The target was a bacterial ferredoxin, a small iron-sulfur protein of the kind that carries electrons. The binder was a 118-residue nanobody.

Target sequence: MATHFVTLITPEGETRLECSEDLSILDTASAHGLALPAVCRGGACSACVAKQVAGEAPDQSEQSYLSDEEVEAGYVLLCVAYARGECSFETHKTAEYLEQLAAKEV

Starting nanobody: QVQLQESGGGLVQAGGSLRLSCAGSGRFFSDFIPAWFRQAPGKEREFVSSIEGGGDFTVYRDSVKGRFTIARDNAANAVYLQMNSLKPEDTAVYYCAAPRPGSTRFYWGQGTQVTVSS

Folding the sequences together gives this model.
Amino acid sequence: MATHFVTLITPEGETRLECSEDLSILDTASAHGLALPAVCRGGACSACVAKQVAGEAPDQSEQSYLSDEEVEAGYVLLCVAYARGECSFETHKTAEYLEQLAAKEV
Amino acid sequence: QVQLQESGGGLVQAGGSLRLSCAGSGRFFSDFIPAWFRQAPGKEREFVSSIEGGGDFTVYRDSVKGRFTIARDNAANAVYLQMNSLKPEDTAVYYCAAPRPGSTRFYWGQGTQVTVSS
Repeated sequence: MATHFVTLITPEGETRLECSEDLSILDTASAHGLALPAVCRGGACSACVAKQVAGEAPDQSEQSYLSDEEVEAGYVLLCVAYARGECSFETHKTAEYLEQLAAKEV
Repeated sequence: QVQLQESGGGLVQAGGSLRLSCAGSGRFFSDFIPAWFRQAPGKEREFVSSIEGGGDFTVYRDSVKGRFTIARDNAANAVYLQMNSLKPEDTAVYYCAAPRPGSTRFYWGQGTQVTVSS
């Protein structure tokens, strides 16, 4: 069972977790007592959206909310994101995500 | 096709309060992230607040935290924005919006004017 270090940069501080490839980053955070935003938990909303700032892109093949362009820009739905290498994310990005999404309608 | 309709705007003195409502068609809000945006004359549209799921997760722009409260009523397919301690810089047209899944598009309401006099 492979694990990877994941760093979560939250508004309250930085936390480093050892995440199994078999658990989502959200579930790993919950197991360590770190409450992250989540609603659908199935990759169909932006409640758990984060922005990757470093490291290996996670597997989020189950997500159905973000466009391919948004995924390439580093947006990740932590509820269905599985670490595949050392990586770092800024959490609590729903406001930023929605604002950039609205700006694209122009 | 989804329709959103705002209400509750008006003229209010600084320090006052207003409650905005947004009614949506169908079951749209139960599966999406309703949000409020605002646009002042000569400015770009900006995010104000959003609420997800059963109301457990709310997001606010920094300048309105502690003054505005977003809430939703899934049975009524509606979302509300309680605005307290209003300031002249809160003057804007307020829009109810919901992002389309897998899209760069939103469903938008028509907007409701909020004017805060000093």

The site combined loops around target P37, V39, C45 and Y65 with a helical stretch from T94 to E105. The nanobody's CDR1 and CDR2 met the loops, while its framework and CDR3 lay along the helical stretch. Numbering runs sequentially along each chain, without an antibody scheme.

All structures and effects described here came from computer prediction, and none was measured. Each step changed the incumbent, the best design up to that point.

## Step 1: E52D, G102R, R105S

Together, E52D in CDR2 and G102R and R105S in CDR3 were predicted to be neutral. The shorter D52 still met target V39 but no longer packed against A47. R102 lost the backbone hydrogen bond that glycine had made with target Y65, and position 105 only grazed target E105 either way. These losses did not show in the outcome, and the starting design stayed.

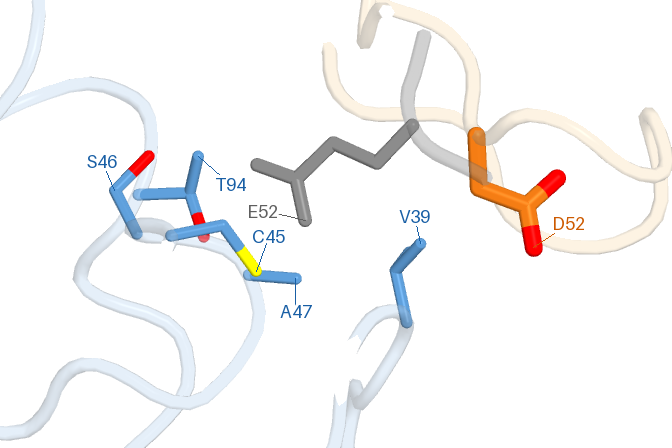
E52D is shown with target V39, C45, S46, A47 and T94, with the old side chain in gray, the new one in orange and target residues in blue. Each close-up shows one of several predicted models, with close polar atoms joined by dashes; the text counts only contacts that most of the models share.

## Step 2: G54R, P101H, T104R

With G54R in CDR2 and P101H and T104R in CDR3, predicted affinity rose. R104 kept threonine's packing against target L101 and added a salt bridge to E70, although it also approached the positive K104 of the target. R54 made no lasting contact, and H101 only brushed target C45. The salt bridge was the likeliest explanation, but no variant isolated it. All three substitutions entered the incumbent.

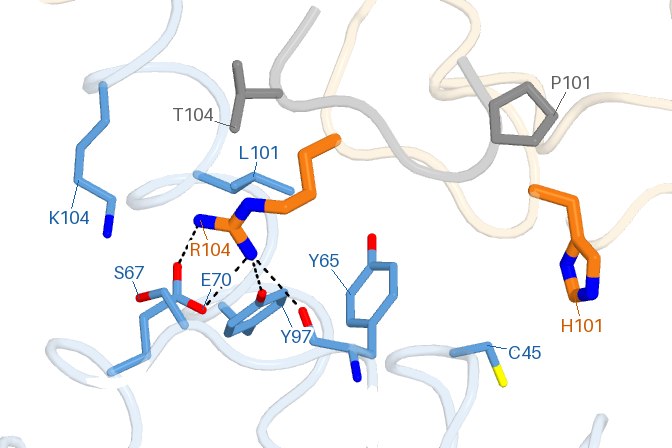
T104R and P101H are shown near target C45, E70, L101 and K104, with the old binder laid onto the new pose.

## Step 3: F57D

F57D in CDR2 underperformed in silico. The phenylalanine ring had rested on target P37 and A47, whereas aspartate found no stable partner. A short, charged side chain probably could not cover this nonpolar patch, and F57 was retained.

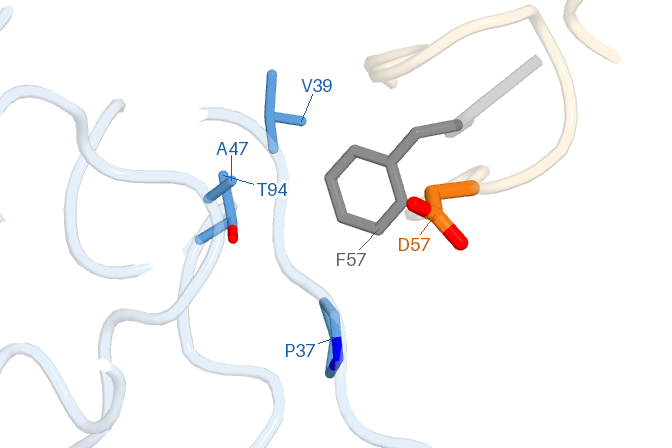
F57D is shown beside target P37, V39, A47 and T94.

## Step 4: F57T, G102E, R104I

The combination of F57T, G102E and R104I was predicted to be deleterious. The variant had no reliable pose, so its contacts could not be read. It removed both the ring at binder position 57 and the charge that had paired with target E70, and either loss might have mattered.

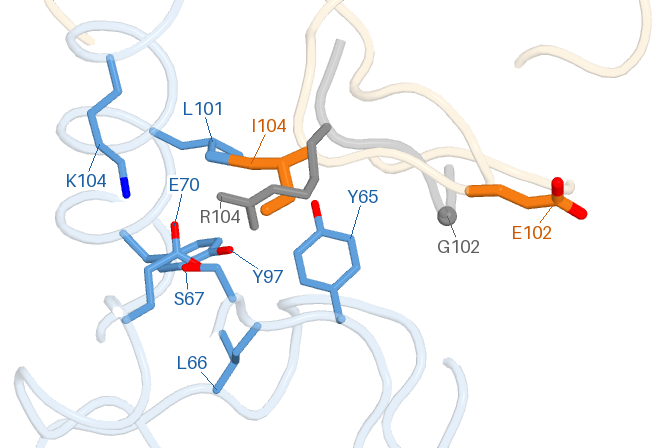
R104I and G102E are shown with target Y65, E70, Y97, L101 and K104.

## Step 5: G102I, R104E, F106Y

Predicted affinity fell with G102I, R104E and F106Y, all in CDR3. Y106 kept the packing on target L101, A102 and E105, trading a backbone hydrogen bond to E105 for a bond to the backbone of L98. Neither I102 nor E104 held a contact. Replacing the partner of target E70 with a like charge was a plausible cause, and the set was dropped.

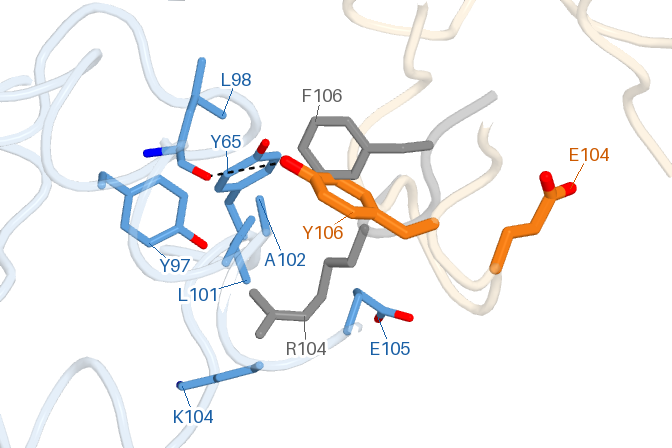
F106Y and R104E are shown with target Y65, L98, L101, A102 and E105.

## Step 6: G55N, R104T, F106Y

A variant carrying G55N, R104T and F106Y underperformed the incumbent in silico. Binder G55 had made no regular contact, and restoring T104 removed the arginine's salt bridge. With no dependable pose, the three effects could not be separated.

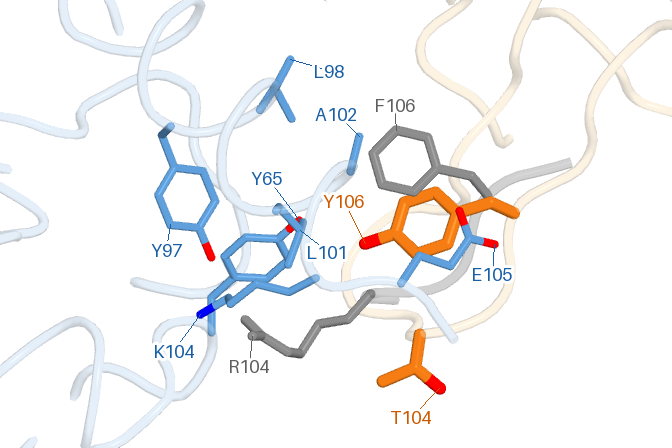
F106Y and R104T are shown near target Y65, L98, L101 and E105, with the variant laid onto the earlier design's pose.

## Step 7: R105S

On its own, R105S left predicted affinity essentially unchanged. Arginine and serine both just skimmed target E105, suggesting that this side chain contributed little. The incumbent kept R105.

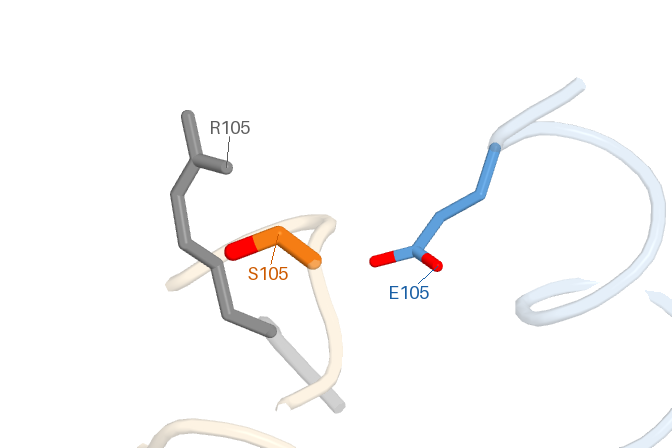
R105S is shown next to target E105.

## Step 8: F57N

F57N was predicted to be deleterious. Asparagine only brushed target P37, A38, V39 and A47, where phenylalanine had packed against P37 and A47. Because this uncharged replacement also fell short, lost nonpolar surface seemed a better explanation than charge for the behavior of position 57.

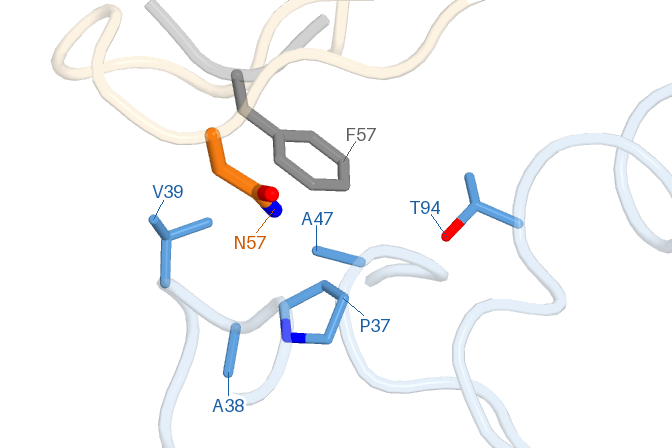
F57N is shown with target P37, A38, V39, A47 and T94.

## Step 9: V59H, G102V, R104H

Introducing V59H, G102V and R104H lowered predicted affinity, and no trustworthy pose emerged. Binder V59 had packed on target T94 and A95, where histidine might have fitted poorly. At position 104, histidine was shorter than arginine and mostly uncharged, making it an unlikely partner for target E70.

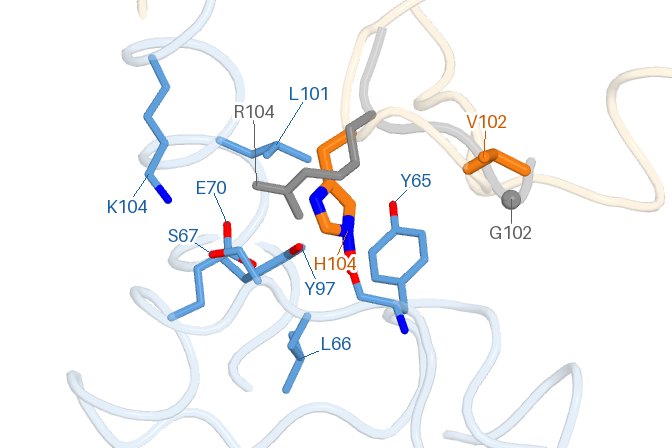
R104H and G102V are shown with target Y65, E70, Y97, L101 and K104.

## Step 10: F57V, S103R, F106K

Predicted affinity fell sharply with F57V, S103R and F106K. The pose was uncertain, but the variant had given up two packing rings, one on target P37 and A47 and the other on L101, A102 and E105. Putting a charged lysine against the largely nonpolar helix face might have added to the cost.

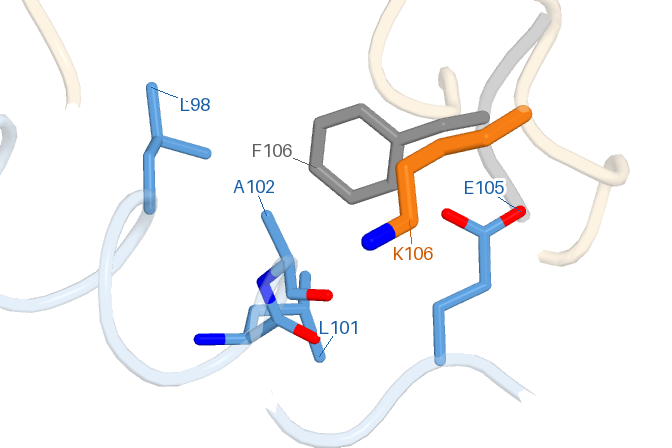
F106K is shown near target L98, L101, A102 and E105, with the variant laid onto the earlier design's pose.

## Step 11: V59T, S103G, F106N

The set V59T, S103G and F106N was predicted to be strongly deleterious, again without a reliable pose. Binder S103 had hardly touched target Y65, while the other two substitutions made packing residues more polar. Lost hydrophobic contact with the helical stretch was a reasonable inference.

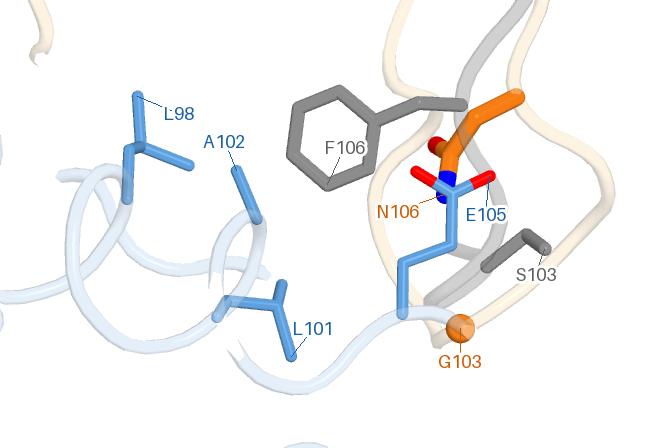
F106N and S103G are shown near target L98, L101, A102 and E105, with the variant laid onto the earlier design's pose.

## Step 12: E52W, S103F

E52W with S103F outperformed the incumbent in silico by a wide margin. Glutamate had only grazed target V39, but tryptophan packed against V39, C45, S46, A47 and T94, spanning loops and helix. F103, like serine, touched target Y65 lightly. The contacts pointed to the broad indole ring filling a poorly occupied space, though it was not tested alone. Both substitutions were carried forward.

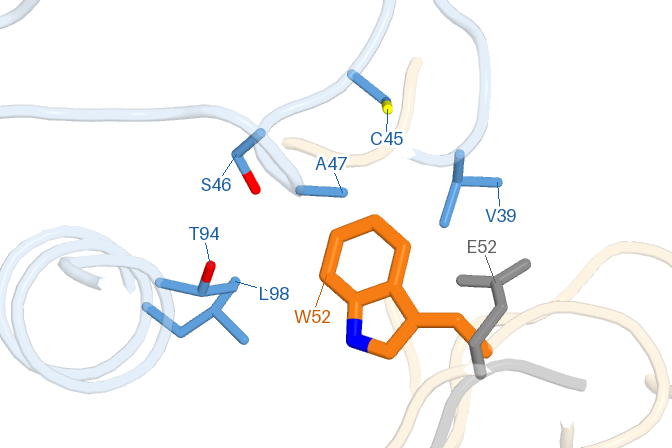
E52W is shown among target V39, C45, S46, A47, T94 and L98.

## Step 13: F106I

F106I was predicted to be neutral. Isoleucine preserved the packing on target L101 and A102 and added contact with E105, including a backbone hydrogen bond. Meanwhile, binder R104 lost a hydrogen bond to the backbone of target Y65. Position 106 apparently did not require an aromatic ring, but the incumbent kept F106.

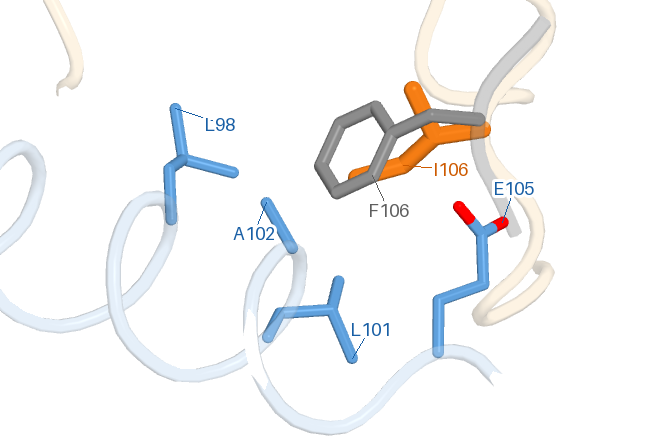
F106I is shown against target L98, L101, A102 and E105.

## Step 14: P99L

Predicted affinity rose steeply with P99L in CDR3. Proline had held no contact in the incumbent, and leucine touched target Y65, L98 and L101 only lightly, too little to explain the effect directly. However, binder W52 and F106 both gained packing on target L98, while W52 left S46. Leucine might have let its neighbors settle around the helix. This variant became the incumbent.

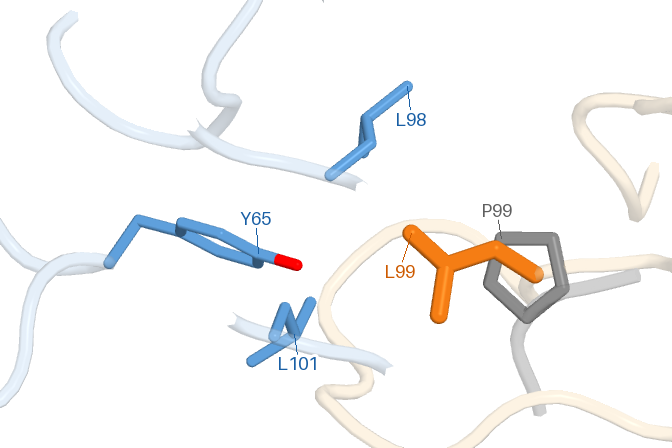
P99L is shown near target Y65, L98 and L101.

## Step 15: S50H, F103W

S50H in CDR2 with F103W underperformed severely in silico. H50 packed on target T94 and L98 and hydrogen-bonded to T94, where serine had merely brushed L98. W103 kept the backbone hydrogen bond that F103 had made to target Y65. Binder V59 lost T94, and F57 shifted from target V39 toward T94. Crowding was possible, but the contacts did not account for so large a drop, and both substitutions were discarded.

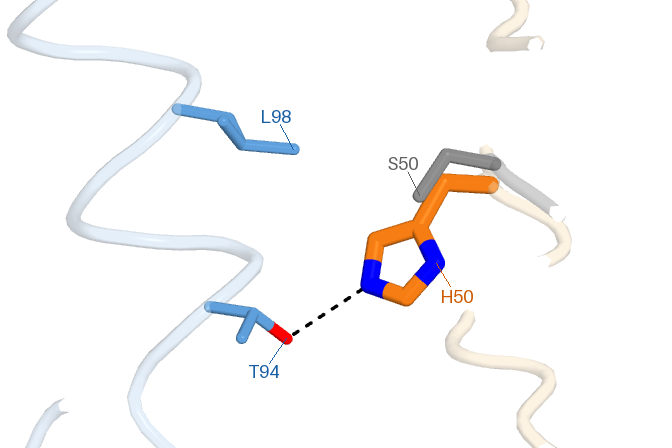
S50H is shown beside target T94 and L98.

## Step 16: R105T

R105T made no appreciable difference to predicted affinity. Arginine had packed against target E105, and threonine only skimmed it. As with serine earlier, the position seemed tolerant, and the incumbent stood.

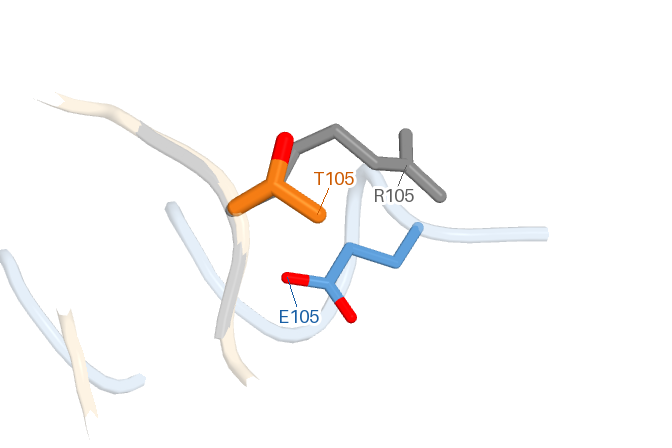
R105T is shown next to target E105.

## The resulting design and its lessons

The best design came from step 14 and carried E52W, G54R, P99L, P101H, S103F and T104R. It far outperformed the starting nanobody in silico, and its interface was modelled with confidence.

Final nanobody: QVQLQESGGGLVQAGGSLRLSCAGSGRFFSDFIPAWFRQAPGKEREFVSSIWGRGDFTVYRDSVKGRFTIARDNAANAVYLQMNSLKPEDTAVYYCAALRHGFRRFYWGQGTQVTVSS

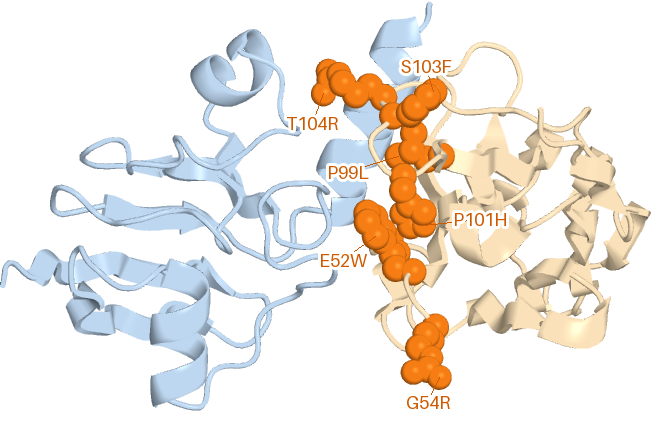
The whole final complex is shown with the target in pale blue, the binder in pale orange and the side chains that differ from the start as orange spheres.

The predictions favored broad nonpolar coverage of both loops and helix. In CDR2, that meant a large aromatic at position 52 across target V39, C45, A47, T94 and L98, phenylalanine at 57 on P37, V39 and A47, and valine at 59 on T94 and A95. In CDR3, they favored leucine at 99 and a hydrophobic residue at 106, either phenylalanine or isoleucine, against target L101 and A102. Framework F37, F47 and W108 also lay on the helical stretch but were never varied.

Polar contacts completed the modelled interface. Binder R104 paired with target E70 and hydrogen-bonded to Y97 and the Y65 backbone, while framework R61 paired with target E99. Every variant replacing R104 did worse, although each carried other changes. Binder position 105 accepted small polar residues.

The predictions argued against small polar residues at binder position 57 and, less directly, against lysine or asparagine at 106. They also disfavored enlarging positions 50 and 103 together once W52 and F103 were in place, even though that added contacts.